The target is an HTH merR-type domain-containing protein from Actinomycetota, and the sequence may cover just one domain of it. The site spans helix, strand and loop residues, mixing aromatic and aliphatic side chains with polar and charged ones.

Target sequence: MNPIDVPTEWNDSALLTFEEFCALIHIPQRTVRDWRRRGVGPRFWRFNGTGRLYTTVAEVRRFTNPVNASR

The binder is a 118-residue nanobody, starting from: EVQLVESGGGLVQPGGSLRLSCAASGYTVSSYANGWYRQAPGKGREFVAAIFLLGFTHYADSVKGRFTISRDNSKNTVYLQMNSLRAEDTAVYYCAALLSPFDEGSYWGQGTQVTVSS

Computed backbone of the complex, before any changes:
């Protein structure tokens, strides 16, 4: 098992890029794009109409916490 | 209170280099994504560069290969190394702490003028 290590000093409001998220969880970008197409995985937002996707540290902590893992 | 203070701007000839600094207080630069934006007279604000929590960097296409963003956590400072400067790089440069749109908003510095002219 490869634990996801989200540093405690990262502020919950801080931004992570789409690419950074994929690197953090060790999942290929194509796979995470498929998650988004199916409406699953963490939420991403676009800023200033740039087309770039971001998520927050808070969203990543929520996504990586397997409390009561789904059946 | 959060403060960002830019410095290092000035007049430089084309092809020259400058290093901008953004000294932060009231927050720790390693806890956030940080970025640089610029605004030329009569134009809107333009993204220049960002450094993210894992050290990923993004650059505007117009500066890629010439500018390098970095940070020094021991000095709580973000840098922008600008090489091969061109006249179109003339602008006021602002540093920012990049926060989610769900927060109280990003923090901005006062700006530092960079002028590239013969």
């Amino acid at each position: 098992m490869n634990p996801i290590d989200v540093p405690t000093e990262w502020n919950d409001s801080a931004l992570l890029t789409f690419e950074e998220f994929c690197a953090l969880i060790h999942i290929p970008q194509r796979t995470v794009r498929d998650w988004r197409r199916r409406g699953v995985g963490p939420r991403f937002w676009r800023f200033n109409g740039t087309g770039r996707l971001y998520t927050t540290v808070a969203e990543v902590r929520r996504f990586t916490n397997p409390v009561n893992a789904s059946r | 209170e959060v403060q960002l203070v830019e410095s290092g701007g000035g007049l430089v000839q084309p092809g020259g280099s400058l290093r901008l600094s953004c000294a932060a207080s009231g927050y720790t630069v390693s806890s956030y994504a940080n970025g640089w934006y610029r605004q030329a007279p009569g134009k809107g604000r333009e993204f220049v560069a960002a450094i993210f929590l894992l050290g990923f960097t993004h650059y505007a296409d117009s500066v890629k290969g010439r500018f390098t963003i970095s940070r020094d956590n021991s000095k709580n400072t973000v840098y922008l190394q600008m090489n091969s400067l061109r006249a179109e790089d003339t602008a006021v440069y602002y540093c920012a702490a990049l926060l989610s749109p769900f927060d109280e908003g990003s923090y901005w510095g006062q700006g530092t003028q960079v002028t590239v002219s013969s």

Initially, its CDR1 loop lies against target Asn11, CDR2 around target Glu20, and CDR3 along target Ser13, Trp45 and Phe47. Each design makes substitutions in the baseline, the best binder so far. All structures and outcomes here are computed, not measured.

## Design 1

Does p.Tyr32Leu + p.Phe56Ile help, hurt or make no difference? It is predicted to be about neutral, so the baseline stays. Binder Leu32 keeps tyrosine's packing on target Asn11 and Ala14 but loses the hydrogen bond to Asn11. Binder Ile56 still meets target Glu19 and Glu20, adding a backbone hydrogen bond to the latter. Gains and losses may cancel.

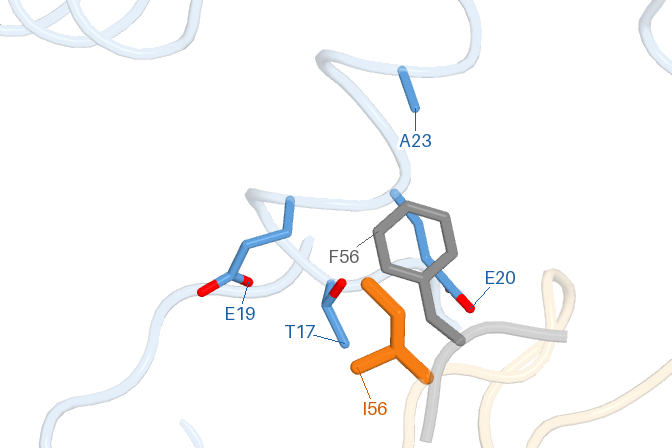
Binder p.Phe56Ile, old side chain gray and new orange, with target Thr17, Glu19, Glu20 and Ala23 in blue. Here and below, any dashes link polar atoms that lie close in one sampled model; the text follows the consensus of the predictions, so the two can differ.

## Design 2

Is p.Leu53Phe + p.Leu99Phe a stronger binder? No, it is predicted to be far weaker. Binder Leu53 rests against target Trp10 and Leu16, while binder Leu99 only grazes the site. The variant cannot be placed reliably. Either ring might crowd the interface.

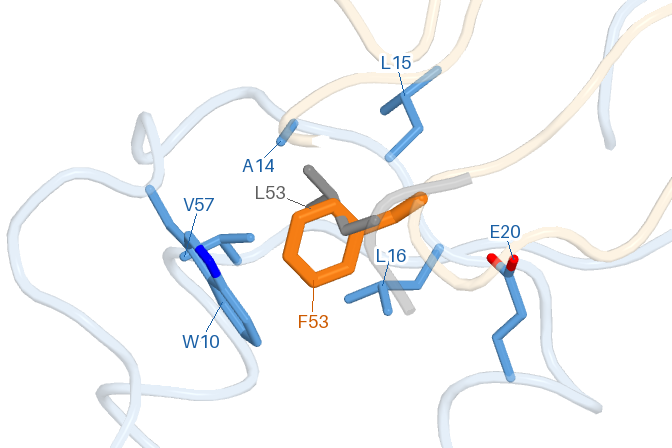
Binder p.Leu53Phe with target Trp10, Leu16 and Glu20.

## Design 3

Can p.Leu53Met + p.Ser100Ile out-bind the baseline? No, the prediction is roughly a tie, and neither is kept. Flexible, hydrophobic binder Met53 preserves leucine's contacts and reaches target Ala14. Binder Ile100 trades a backbone hydrogen bond with target Ser13 for packing on target Leu15.

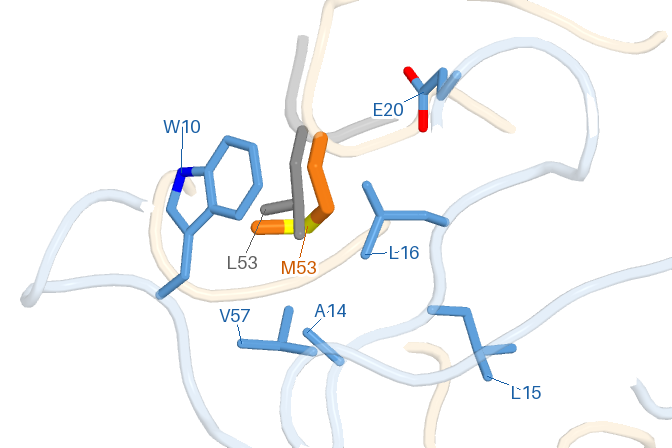
Binder p.Leu53Met with target Trp10, Ala14 and Leu16.

## Design 4

Would p.Phe52His + p.Leu54Arg bind any differently from the baseline? Yes, far more weakly in the model, with no dependable pose. Binder Phe52 originally contacts target Thr17, Glu20 and Tyr54, and binder Leu54 contacts target Trp10, Glu20 and Leu24. Polar replacements probably suit this packing poorly, despite the nearby acid, though neither can be blamed alone.

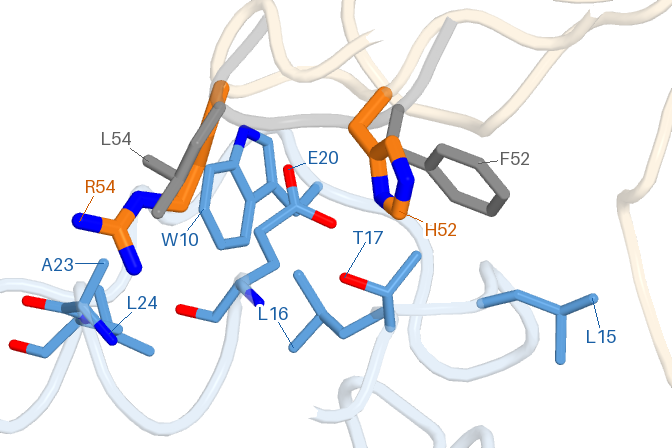
Binder p.Phe52His + p.Leu54Arg, laid onto the baseline pose, with target Trp10, Thr17, Glu20 and Leu24.

## Design 5

What does p.Ser31Met + p.Phe52Tyr do to binding? Predicted binding becomes far weaker. Methionine cannot reproduce the hydrogen bond from binder Ser31's hydroxyl to the backbone of target Glu9, and tyrosine adds a hydroxyl to the packed ring of binder Phe52. Either could matter, but the new pose is too uncertain to tell.

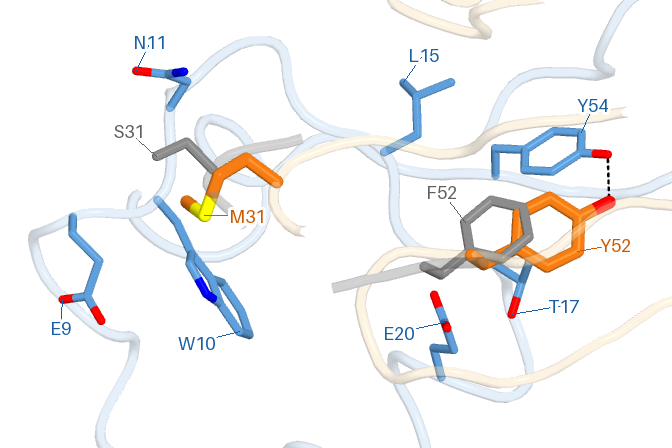
Binder p.Ser31Met + p.Phe52Tyr with target Glu9, Asn11, Thr17 and Tyr54.

## Design 6

Is p.Ser100Val helpful, harmful or neutral? It is computed to be about neutral, leaving the baseline in place. Like isoleucine, binder Val100 loses the backbone hydrogen bond with target Ser13. New packing against target Leu15 and Thr56 may compensate.

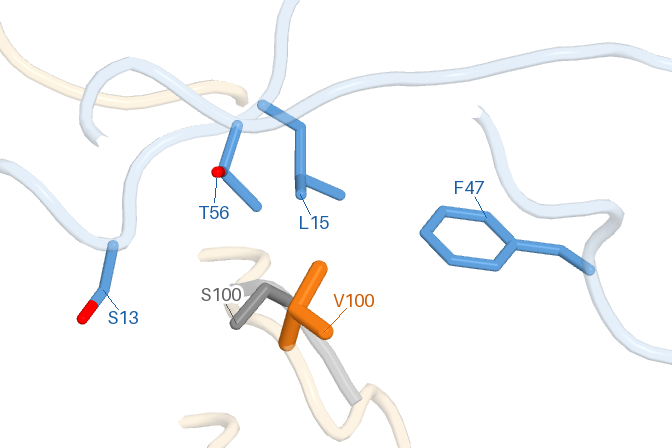
Binder p.Ser100Val with target Ser13, Leu15, Phe47 and Thr56.

## Design 7

Does p.Leu53Glu make a stronger binder? No, a far weaker one is predicted, with no reliable placement. Binder Leu53 sits against hydrophobic target Trp10 and Leu16, near target Glu20. Burying a carboxylate beside another acid is probably costly.

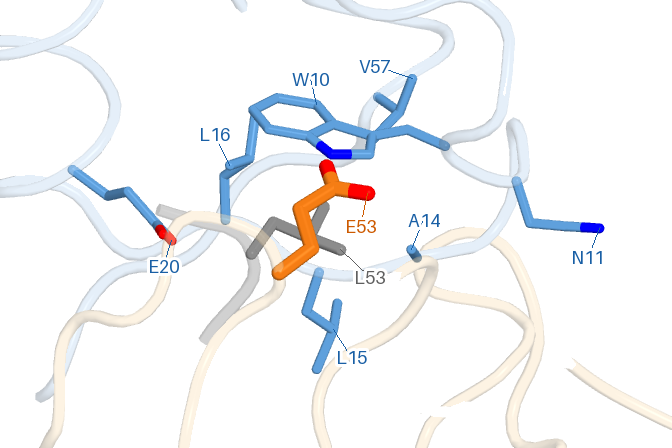
Binder p.Leu53Glu, laid onto the baseline pose, with target Trp10, Leu16 and Glu20.

## Design 8

Can p.Tyr32Ala + p.Phe56Ile beat the baseline? No, its predicted binding falls short, and its pose is uncertain. It differs from design 1 only in having alanine instead of leucine at binder position 32. That suggests the position needs enough bulk to cover target Asn11 and Ala14.

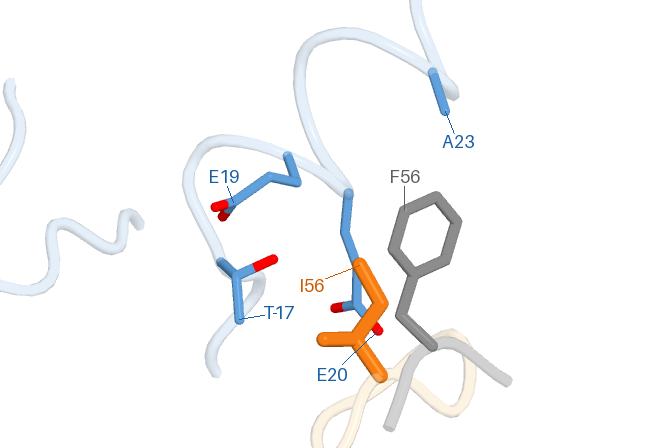
Binder p.Phe56Ile with target Thr17, Glu19 and Glu20.

## Design 9

Would p.Phe56Ile + p.Ser100Gly change how well the nanobody binds? Yes, it is predicted to bind more strongly and becomes the baseline. Binder Ile56 adds packing on target Thr17 and a backbone hydrogen bond to target Glu20. Binder Gly100 keeps the backbone bond with target Ser13.

Elsewhere, binder Ala33 reaches target Leu15, and binder Phe47 and Phe52 meet the target's own Phe47. Since Ile56 brings no net gain in its earlier pairings, glycine's flexibility may help the loops settle, but neither substitution is tested alone.

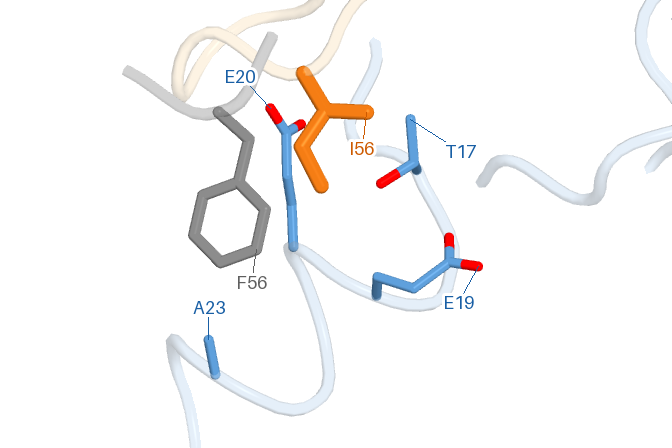
Binder p.Phe56Ile with target Thr17, Glu19, Glu20 and Ala23.

## Design 10

What consequence does p.Leu54Ser + p.Ile56Phe have? Modelled binding becomes far weaker, and no trustworthy pose emerges. Serine is probably too small and polar to replace binder Leu54 against target Trp10 and Leu16. Undoing binder Ile56 may add to the loss.

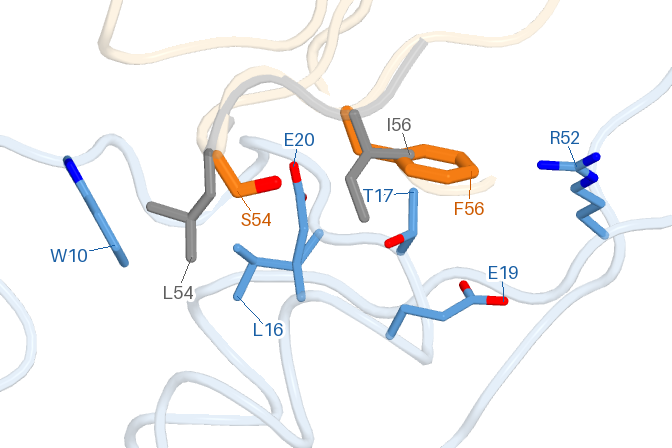
Binder p.Leu54Ser + p.Ile56Phe, laid onto the baseline pose, with target Trp10, Leu16, Glu19 and Glu20.

## Design 11

Does p.Phe52Leu + p.Gly100Ser help, hurt or do neither? It hurts predicted binding badly, leaving the pose unresolved. Binder Phe52 now packs against target Leu15, Thr17 and Phe47. The starting binder tolerates Ser100, so losing the flat aromatic ring is the likelier cause.

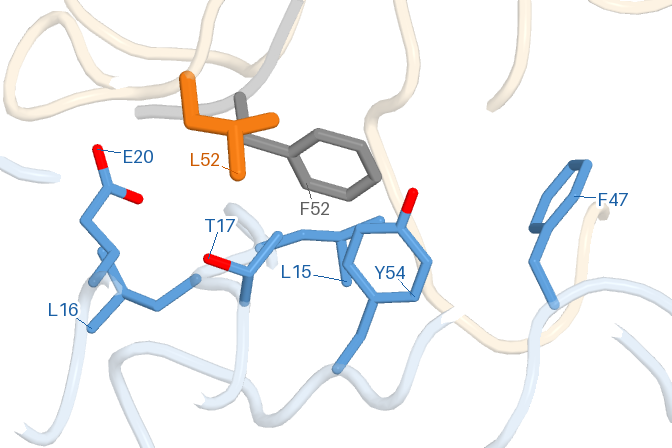
Binder p.Phe52Leu with target Leu15, Thr17 and Phe47.

## Design 12

Is p.His58Asp + p.Leu99Thr a stronger binder? Yes, it is predicted to be stronger, and both substitutions carry forward. Where binder His58 only leans on target Arg52, Asp58 forms a salt bridge with it and a hydrogen bond to target Thr50. Binder Thr99 touches target Ser13 as leucine does. The charge pairing is therefore the more plausible source of the gain, although threonine may contribute.

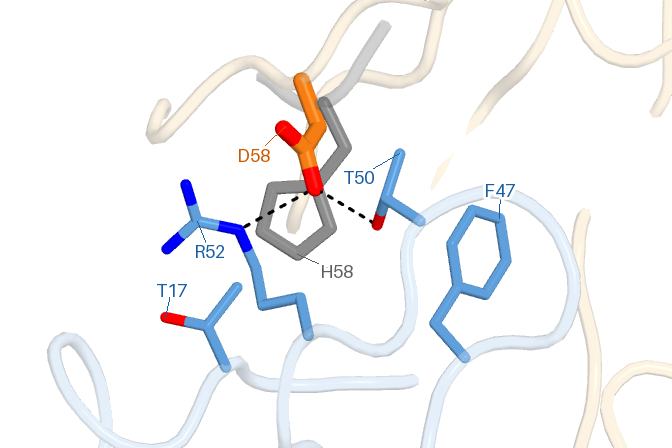
Binder p.His58Asp with target Thr50 and Arg52.

## Design 13

Can p.Ser31Thr + p.Ile56Gly out-bind the baseline? No, it is expected to fall short. Binder Thr31 keeps the backbone bond with target Asn11 and adds contact with target Glu9. Binder Gly56 retains its backbone bond to target Glu20 but gives up packing on target Thr17, Glu19 and Glu20, which may explain the drop.

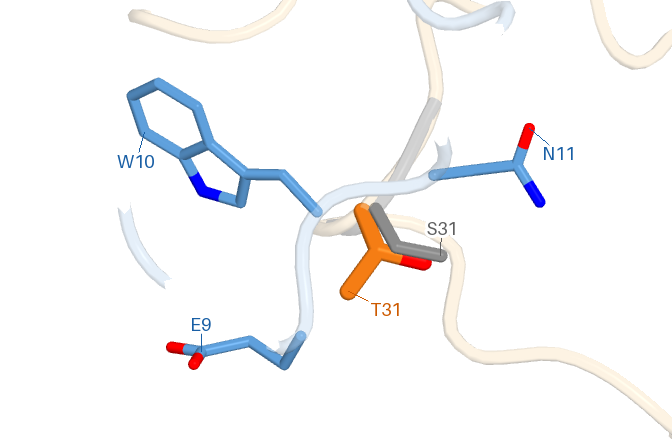
Binder p.Ser31Thr with target Glu9, Trp10 and Asn11.

## Design 14

Would p.Phe102Gly bind any differently? Yes, more strongly by prediction, making it the new baseline. Binder position 102 loses its ring contact with target Trp45 but keeps its backbone hydrogen bond to target Tyr54. Binder Pro101 loses its own bond to that tyrosine while gaining contact with target Thr56, and binder Glu104 reaches target Phe47. Removing the ring may let CDR3 fit better as a whole.

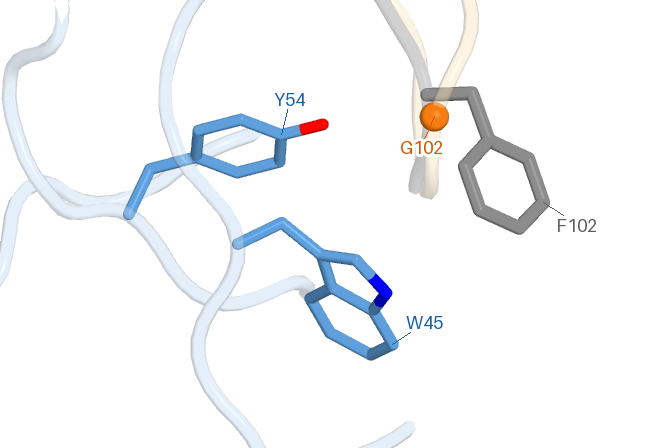
Binder p.Phe102Gly with target Trp45 and Tyr54.

## Design 15

How does p.Tyr32Ala + p.Thr99Gly affect binding? Computed binding becomes weaker. Binder Ala32 loses tyrosine's hydrogen bond to target Asn11 and scarcely reaches that residue, echoing design 8. Binder Gly99 only brushes target Ser13, where threonine packs. Both truncations may cost useful contact.

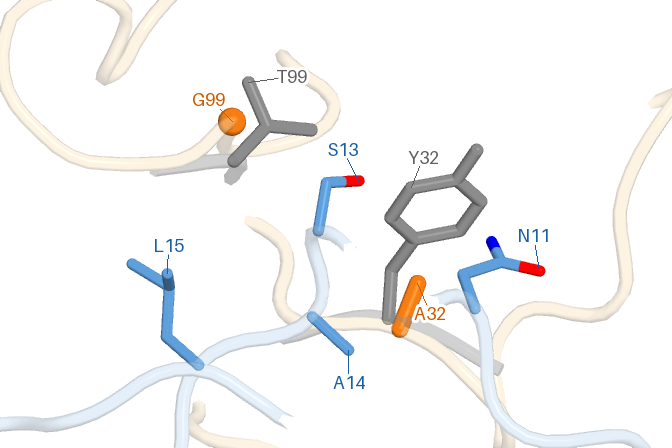
Binder p.Tyr32Ala + p.Thr99Gly with target Asn11, Ser13, Ala14 and Leu15.

## Design 16

Is p.Ser31Gly + p.Leu98Phe helpful, harmful or neutral? It is predicted to be very harmful. Binder Gly31 loses serine's hydrogen bonds with target Glu9 and Asn11. Binder Phe98 meets target Phe47 as leucine does, but binder Glu104 no longer packs on target Phe47 or Tyr54. The larger ring may displace it while CDR1 loosens.

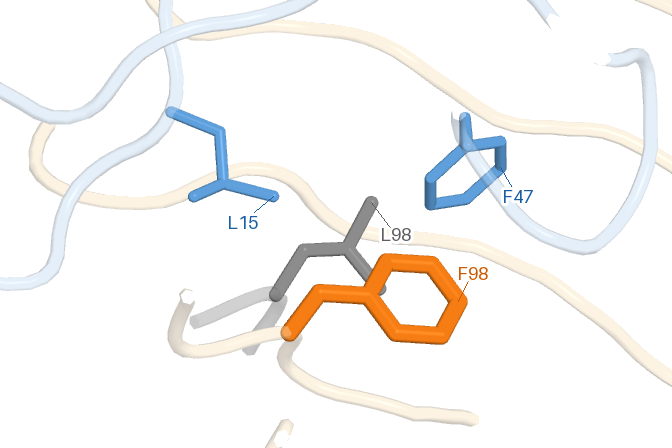
Binder p.Leu98Phe with target Leu15 and Phe47.

## Design 17

Does p.Ser31Thr + p.Asp58His give a stronger binder? No, it is modelled as far weaker. Binder His58 still touches target Arg52, but the salt bridge and the hydrogen bond to target Thr50 disappear. Binder Thr31 exchanges a hydrogen bond to target Glu9 for packing. The result fits an important role for the aspartate, though threonine also appears in the weaker design 13.

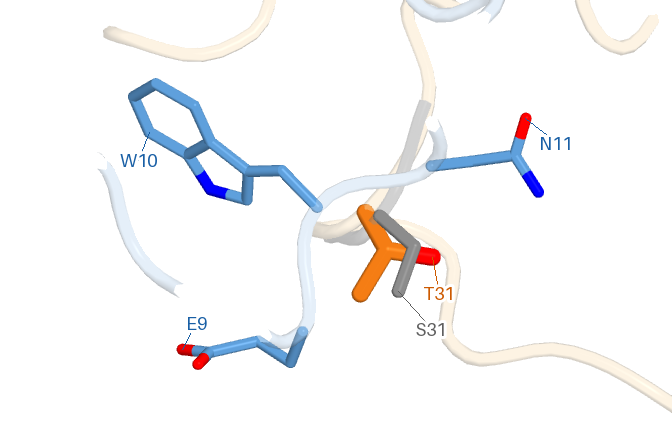
Binder p.Ser31Thr with target Glu9, Trp10 and Asn11.

## What the target wants

The best binder is design 14, predicted to bind far better than the start, with a confidently modelled interface. It carries p.Phe56Ile + p.His58Asp + p.Leu99Thr + p.Ser100Gly + p.Phe102Gly.

Final sequence: EVQLVESGGGLVQPGGSLRLSCAASGYTVSSYANGWYRQAPGKGREFVAAIFLLGITDYADSVKGRFTISRDNSKNTVYLQMNSLRAEDTAVYYCAALTGPGDEGSYWGQGTQVTVSS

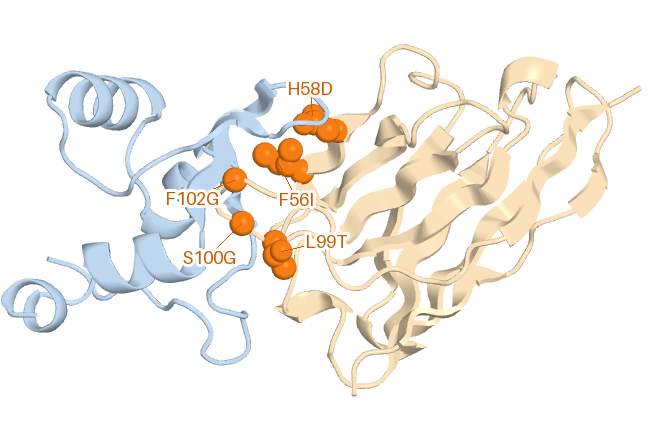
The final complex, with the target pale blue, the binder pale orange and side chains that differ from the start as orange spheres.

The predictions favor a hydrophobic CDR2. Binder Phe52 lies against target Leu15, Thr17 and Phe47, binder Leu53 and Leu54 cover target Trp10 and Leu16, and binder Ile56 rests on target Thr17, Glu19 and Glu20. The loop's backbone hydrogen-bonds to target Glu20, while an acid at binder position 58 pairs with target Arg52.

In CDR1, they favor binder Ser31 for hydrogen bonding and a sizeable residue at position 32 against target Asn11. In CDR3, they favor glycines at binder positions 100 and 102, whose backbones bond to target Ser13 and Tyr54, with binder Glu104 hydrogen-bonding to target Asn48 and Tyr54.

The predictions argue against an acid at binder position 53 and alanine at 32. With less certainty, because the substitutions come in pairs, they also disfavor replacing binder Ser31, Phe52 or Asp58, making position 54 polar, stripping the side chain from 56 or 99, and placing aromatic rings at 53, 98 or 99.